# Nanobody substitutions against a DUF3247 domain-containing protein from Xanthomonadaceae

Target sequence: MAQFAERVVTDQAEIERLKAMILVLDEEARVEVELDDGQVLAGAVAIKPTLQVFIDPQGNEGTNGVLRLDDALEPEKPHFIPLASIVRVRRLEPDQPTILRRED

Starting nanobody (both chains numbered sequentially, without an antibody scheme): QVQLVESGGGLVQAGGSLRLSCAASGSSSRILLMGWYRQAPGKQREVVATSLLDYFTNYADSVKGRFTISRDNDKNTVDLQMNNLKPEDTADYYCRALALDSDGILYEYWGQGTQVTVSS

In silico complex, binder last:
Amino acid sequence: MAQFAERVVTDQAEIERLKAMILVLDEEARVEVELDDGQVLAGAVAIKPTLQVFIDPQGNEGTNGVLRLDDALEPEKPHFIPLASIVRVRRLEPDQPTILRRED
Amino acid sequence: QVQLVESGGGLVQAGGSLRLSCAASGSSSRILLMGWYRQAPGKQREVVATSLLDYFTNYADSVKGRFTISRDNDKNTVDLQMNNLKPEDTADYYCRALALDSDGILYEYWGQGTQVTVSS
């Protein structure tokens, strides 16, 4: 089953940025994200996003994903944000992402 | 914040080898990705090899089997061993890092580049 997005990513350097961003987006982490239109949203990551194959309006295949963010001010209003639209991500709590924690 | 210092470029004959090194220094940032990119005259920058944490290594098809990326997370260095070099490998090589700073922000950093010239 094909998924559709307004745009898809085929540039490997950008795909790797998306992968690194996903490692920061732990489930339940409180984050702030800035979108490519200048919008800034803050909230809790509902589920850790994944990269998937999408098709754009021109029929090109590429990479994207969807972040579900429960709004910090109105938690019952989730945001569904294309990963490729996120230009900056910040963790709001003083914790480290799970993948970077020193644990055995 | 994070500074990337590159070394190891130069002139080499086809079939030869070079080792590029990149050291990341600066604040308490945690580095998620380190890697090498290249840009030949008149072409767009392309991925050569990247290492995401200790998990994933990625290579461009054109360098598989000839180039090896290695990363030392204790020293925050990434090296690129380039064997069996070809004139087509001639380019400016750039180190890149994606790092999470102490304020929780994920940033992208690039080195200044080092020239590799492969003569036939």

All structures and binding outcomes here come from computation, not experiment.

## 1. Glu108Asp

Glu108Asp in CDR3 was predicted to boost binding greatly and became the baseline. The glutamate had made no consistent target contact, whereas the shorter aspartate grazed the target's Arg17. Elsewhere, nanobody Leu32, Asp103 and Trp110 gained contacts with target Leu23, Arg90 and Ala13, respectively. So faint a touch hardly explains the gain alone, and the whole interface may have settled differently.

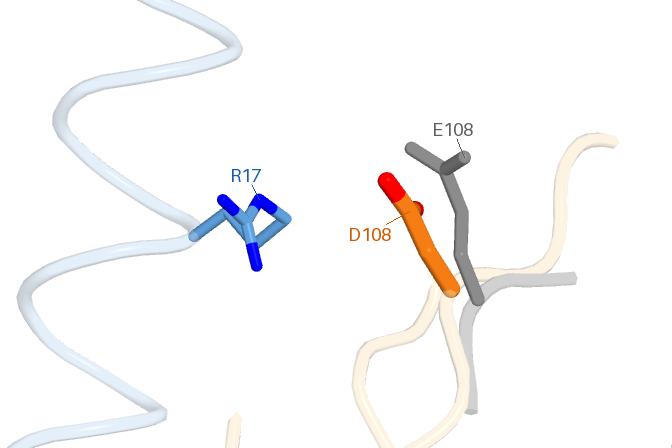
Glu108Asp beside target Arg17, with the old side chain gray, the new one orange and target residues blue. Here and below, any dashes link polar atoms that lie close in one sampled model; the discussion ignores those that don't recur across predictions.

## 2. Leu53Asp/Leu100Lys/Gly104Asn

This triple mutant was predicted to diminish binding severely, and it could not be placed reliably on the target. Leu53 in CDR2 had rested against target Leu23, Ile99 and Leu100, while the nanobody's own Leu100, in CDR3, had met target Val24. Gly104 had hydrogen-bonded backbone to backbone with target Arg91. Charges at hydrophobic contacts were a plausible cause, though the substitutions were not separated.

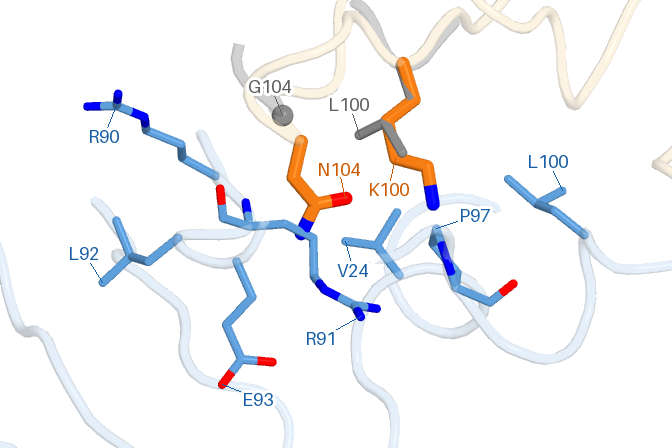
Gly104Asn and Leu100Lys laid onto the baseline pose, near target Val24, Arg91 and Pro97.

## 3. Leu106Phe

A steep drop in predicted binding followed Leu106Phe in CDR3, which left no trustworthy pose. The leucine had bridged a target helix and strand, touching Ala20, Met21 and Val89 and sharing a backbone hydrogen bond with Val89. A rigid aromatic ring probably did not fit that space.

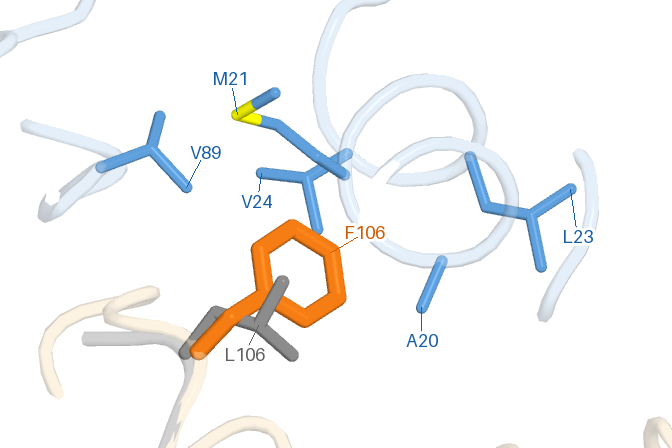
Leu106Phe laid onto the baseline pose, among target Ala20, Met21, Val24 and Val89.

## 4. Leu53Phe/Arg96Ile/Gly104Ser

Together, these substitutions were predicted to diminish binding sharply, with no dependable complex to inspect. Arg96 in CDR3 had lain against target Ala13 and hydrogen-bonded to its backbone, a bond that an isoleucine side chain cannot make. The mutant also enlarged Leu53 at its hydrophobic patch and gave position 104 a side chain near target Arg91, so blame could not be assigned.

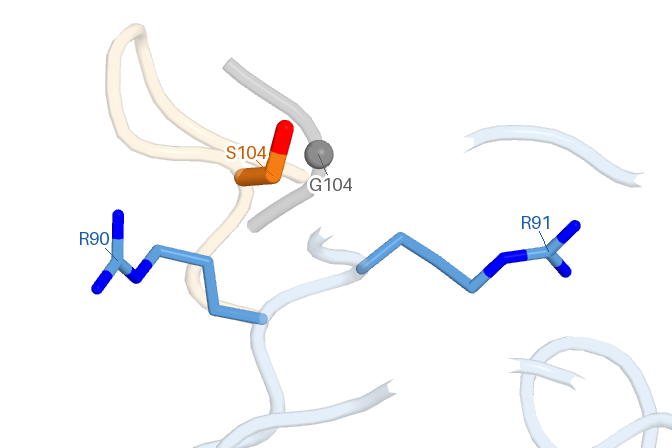
Gly104Ser near target Arg90 and Arg91.

## 5. Leu100Glu

Leu100Glu alone was predicted to diminish binding greatly, and the nanobody's placement became uncertain. The leucine had covered target Val24. A carboxylate there would presumably shed water without finding a partner, a penalty that the earlier lysine may also have paid.

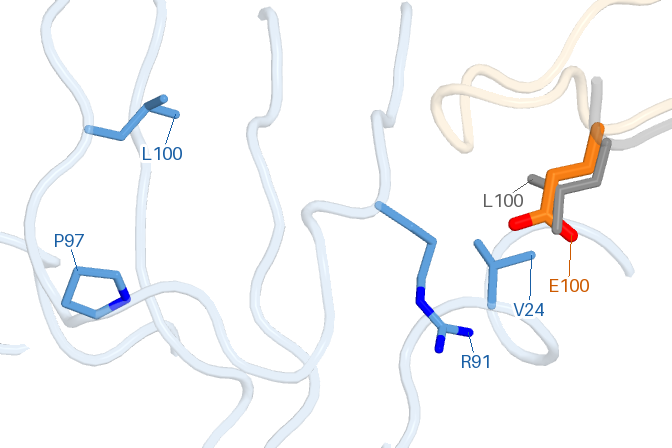
Nanobody Leu100Glu near target Val24, Arg91, Pro97 and Leu100.

## 6. Leu98Ile/Gly104Arg/Ile105Val

These CDR3 substitutions were predicted to boost binding, and all three entered the baseline. Ile98 kept the leucine's contacts with target Arg17 and Ala20, and Val105 kept the isoleucine's with target Arg88 and Arg90. Arg104 preserved the backbone pairing with target Arg91, adding packing against that residue and a hydrogen bond to its backbone.

Those additions may have outweighed the like charge of nearby target Arg90, but no substitution was isolated. Nanobody Leu52 also gained target Ala20, while Asp103 lost its bond to target Arg90 and Leu106 lost its packing against target Ala20 and Val89.

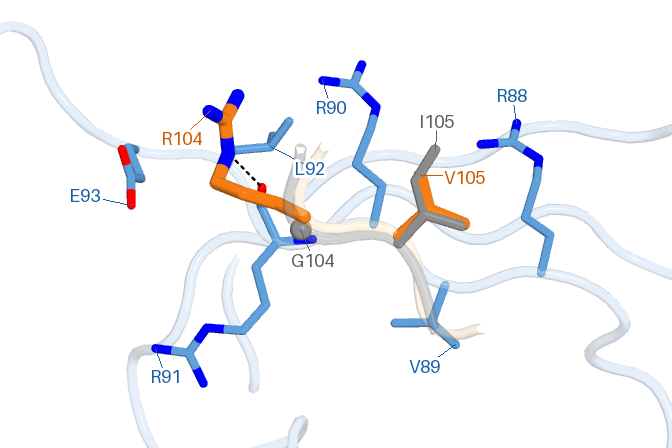
Gly104Arg and Ile105Val alongside target Arg88 through Glu93.

## 7. Thr50Asp/Leu106Val/Asp108Thr

Predicted binding fell heavily for this mutant, which had no credible pose. Thr50 in CDR2 had sat against target Glu16, Leu106 against target Met21 and Val24, and Asp108 just within reach of target Arg17. Acid repulsion, a shortened hydrophobic side chain and a lost charge could each have contributed.

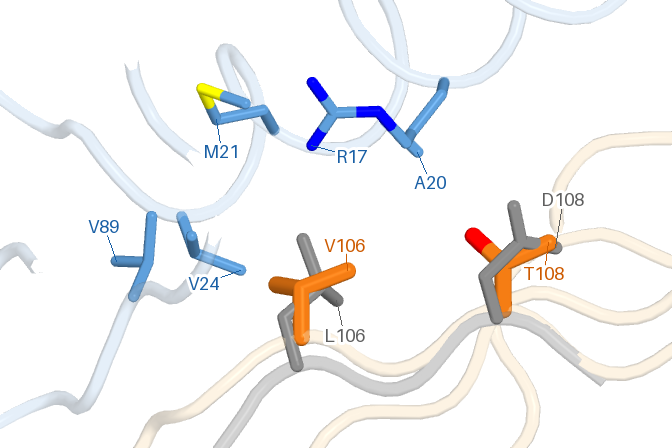
Leu106Val and Asp108Thr laid onto the baseline pose, near target Arg17, Met21, Val24 and Val89.

## 8. Ile98Leu/Asp103Glu/Arg104Asp

This CDR3 combination was predicted to diminish binding. Leu98 touched the same target residues as Ile98, and Glu103 only brushed target Arg90 and Arg91. Asp104 removed the like-charge pairing with target Arg90 and kept the backbone pairing with Arg91, but lost the extra hydrogen bond. Nanobody Leu32 and Leu52 also lost helix contacts, although Leu106 regained one. Making the loop more acidic opposite the target's arginines was evidently not enough to help.

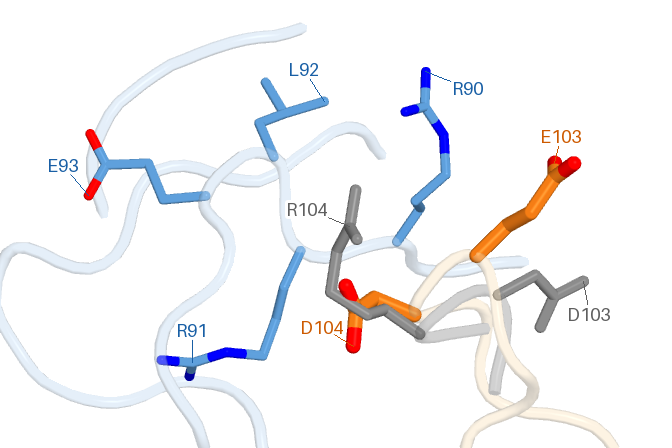
Arg104Asp and Asp103Glu near target Arg90, Arg91, Leu92 and Glu93.

## 9. Arg96Lys

Although it preserved the charge, Arg96Lys was predicted to diminish binding. Lysine lost the hydrogen bond to the backbone of target Ala13 and scarcely reached that residue, which framework Val47 now touched. Arginine's length and broad guanidinium group seemed to matter beyond charge alone.

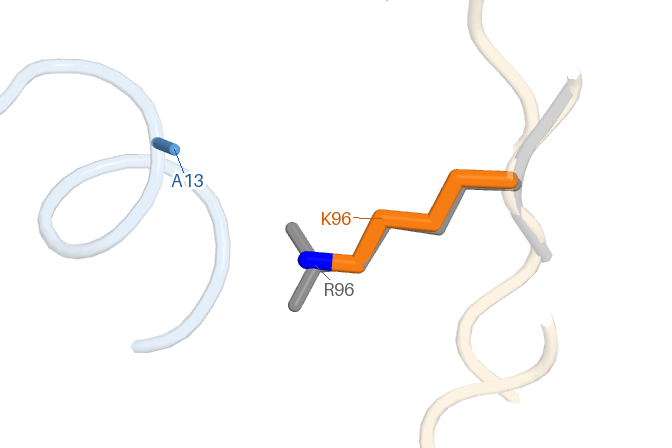
Arg96Lys near target Ala13, with the old nanobody laid onto the new pose.

## 10. Arg96Gln

Arg96Gln was predicted to diminish binding greatly. Glutamine can donate hydrogen bonds, but it made no lasting contact with target Ala13 or any other target residue. The order of arginine, lysine and glutamine suggested a need for reach, and possibly positive charge too.

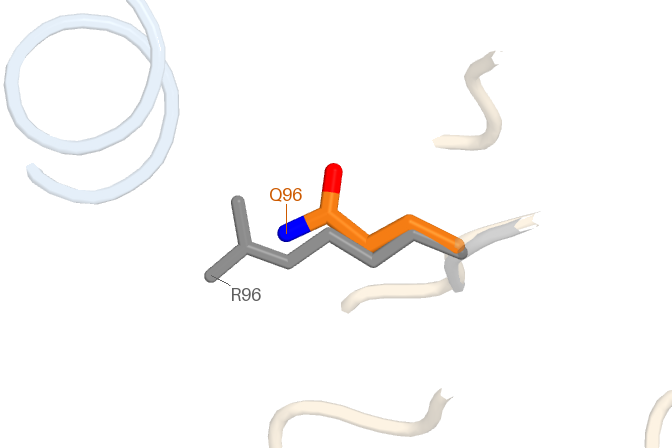
Arg96Gln with the old nanobody laid onto the new pose and no target residue close enough to draw.

## 11. Asp108Ser

Binding was predicted to diminish with Asp108Ser. The light contact with target Arg17 disappeared, and nanobody Leu52 left target Ala20, while Arg104 picked up target Pro94. Since both serine and glutamate fared worse than aspartate, this position appeared to favor an acid held on a short side chain.

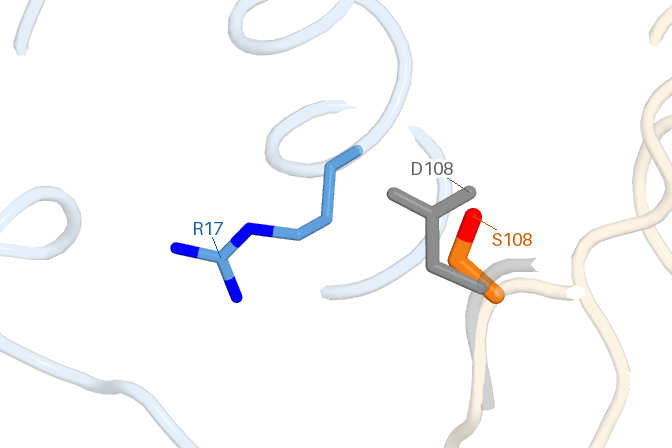
Asp108Ser near target Arg17.

## 12. Thr50Asp

On its own, Thr50Asp was predicted to diminish binding severely. Like threonine, aspartate lay against target Glu16, but it brought negative charges together, and nanobody Leu33 lost its contact with that glutamate. Repulsion was the likely cause, and may have contributed to the outcome of mutant 7.

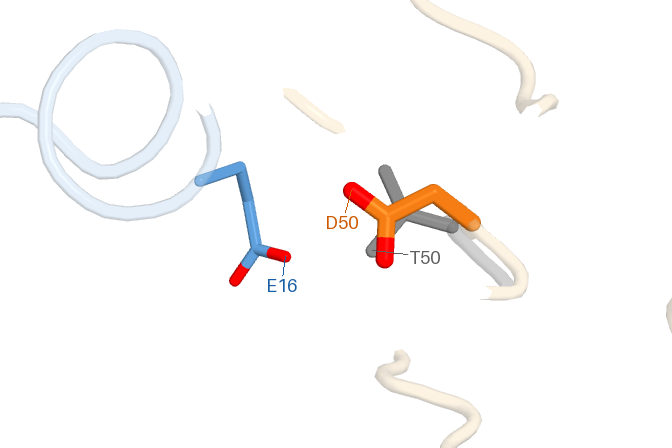
Thr50Asp beside target Glu16, with the old nanobody laid onto the new pose.

## 13. Leu106Ser

Leu106Ser brought a large decline in predicted binding and an unreliable pose. Serine could in principle keep the backbone bond to target Val89, but could hardly replace leucine's hydrophobic contact with target Met21 and Val24. Read with the phenylalanine result, this suggested a site sensitive to both size and shape.

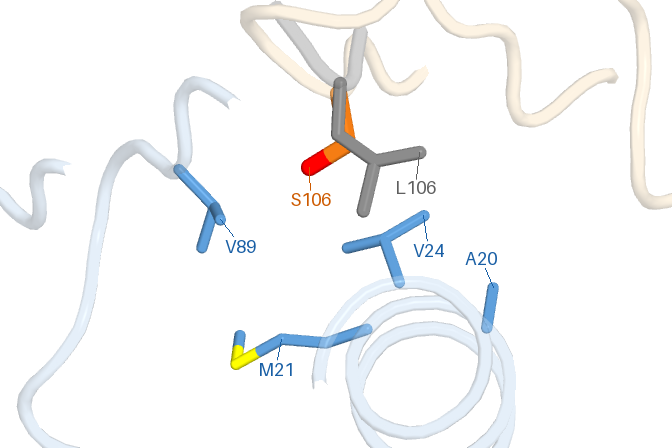
Leu106Ser laid onto the baseline pose, among target Ala20, Met21, Val24 and Val89.

## 14. Leu53Ile

Leu53Ile was predicted to boost binding and was carried into the baseline. By this stage the leucine touched only target Leu23, whereas isoleucine reached both Leu23 and Ile99, perhaps because its branching suited the patch better. Nanobody Leu32 also gained target Leu100, Arg104 bonded to the backbone of target Glu93, and nanobody Leu100 shifted from target Val24 to Pro97.

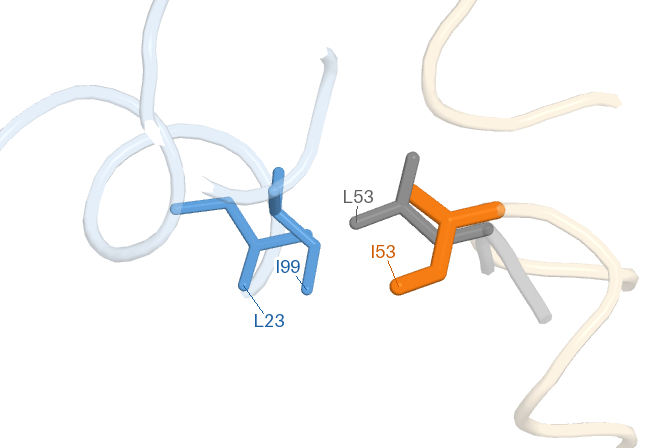
Leu53Ile near target Leu23 and Ile99, with the old nanobody laid onto the new pose.

## 15. Arg30Lys/Tyr55Gly/Arg104Asn

This mutant was predicted to leave binding about the same and was not adopted. Lys30 in CDR1 gave up the arginine's hydrogen bonds to target Gln96 and Leu100, while position 55 in CDR2 had no stable contact before or after. Asn104 retained the bonds to target Arg91, hydrogen-bonded to Glu93 and avoided the like charge near Arg90.

Nanobody Thr50 gained a bond to target Glu16, but Ile53 lost target Ile99, among other packing shifts. Gains and losses may have cancelled. Asparagine's tolerance here made it a less likely culprit in mutant 2.

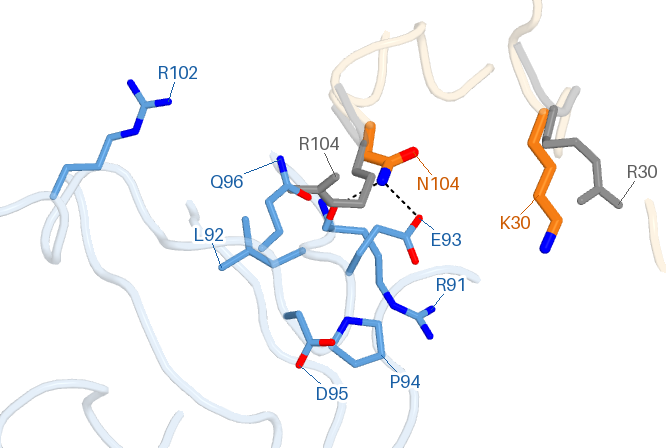
Arg104Asn and Arg30Lys near target Arg91, Glu93, Pro94 and Gln96.

## 16. Ile98Val

Though only a methylene smaller, Ile98Val was predicted to diminish binding greatly. Valine kept target Ala20 but no longer reached Arg17, and closer contact between nanobody Asp108 and that arginine did not compensate. Leucine and isoleucine had each spanned both residues, suggesting that valine was too short.

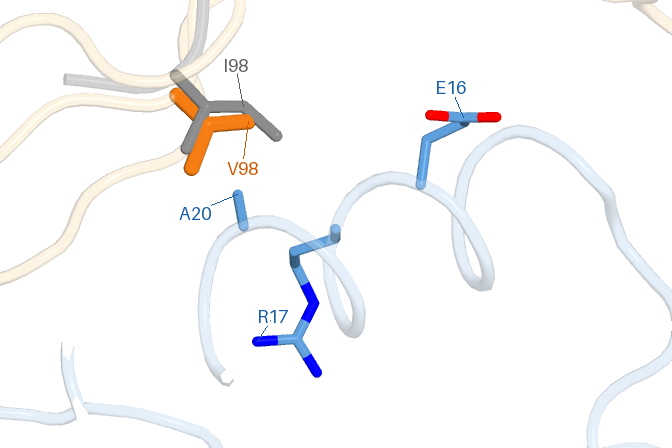
Ile98Val near target Glu16, Arg17 and Ala20.

## 17. Leu32Ile

Predicted binding was essentially unchanged by Leu32Ile in CDR1, so the baseline stayed. The side chain traded target Leu100 for target Ala20, apparently exchanging one hydrophobic contact for another of similar value.

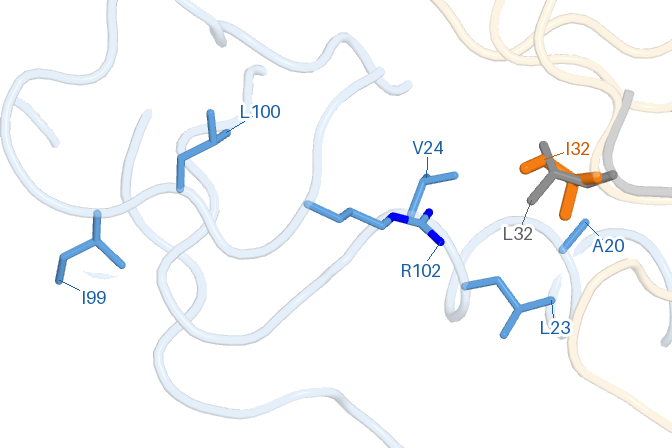
Leu32Ile among target Ala20, Leu23, Val24, Ile99 and Leu100.

## What the predictions favored

The best design was mutant 14, carrying Leu53Ile/Leu98Ile/Gly104Arg/Ile105Val/Glu108Asp. It had a confidently modelled interface and was predicted to bind far better than the starting nanobody.

Final sequence: QVQLVESGGGLVQAGGSLRLSCAASGSSSRILLMGWYRQAPGKQREVVATSLIDYFTNYADSVKGRFTISRDNDKNTVDLQMNNLKPEDTADYYCRAIALDSDRVLYDYWGQGTQVTVSS

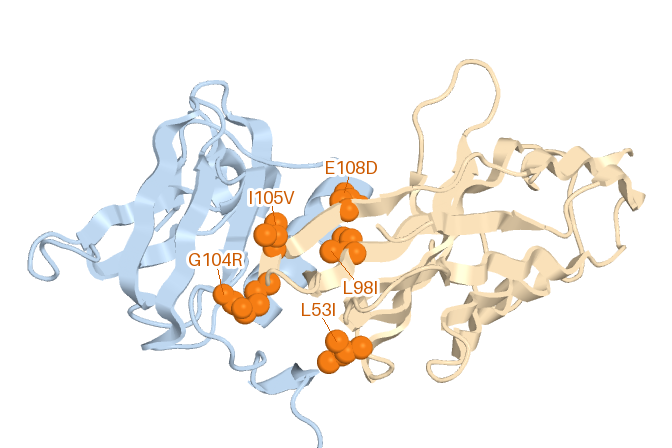
The final complex, with the target pale blue, the nanobody pale orange and side chains that differ from the start as orange spheres.

Along the target helix from Gln12 to Val24, the predictions favored closely fitted aliphatic side chains: Ile53 against target Leu23 and nearby Ile99, Ile98 across target Arg17 and Ala20, and Leu106 against target Met21 and Val24. Nanobody Leu100, near target Val24 and Pro97, was best left hydrophobic, while position 32 accepted leucine or isoleucine. The favored polar residues were Arg96 reaching the backbone of target Ala13, neutral Thr50 beside target Glu16, and Asp108 near target Arg17.

At the target strand, nanobody positions 104 and 106 paired through their backbones with target Arg91 and Val89, while Val105 lay against target Arg88 and Arg90. Position 104 accommodated arginine or asparagine, both of which added hydrogen bonds, although neither was tested alone.

The predictions argued against an acid at nanobody position 50, a charge at 100, a shorter side chain at 96 or 98, glutamate or serine at 108, and an aromatic or small residue at 106.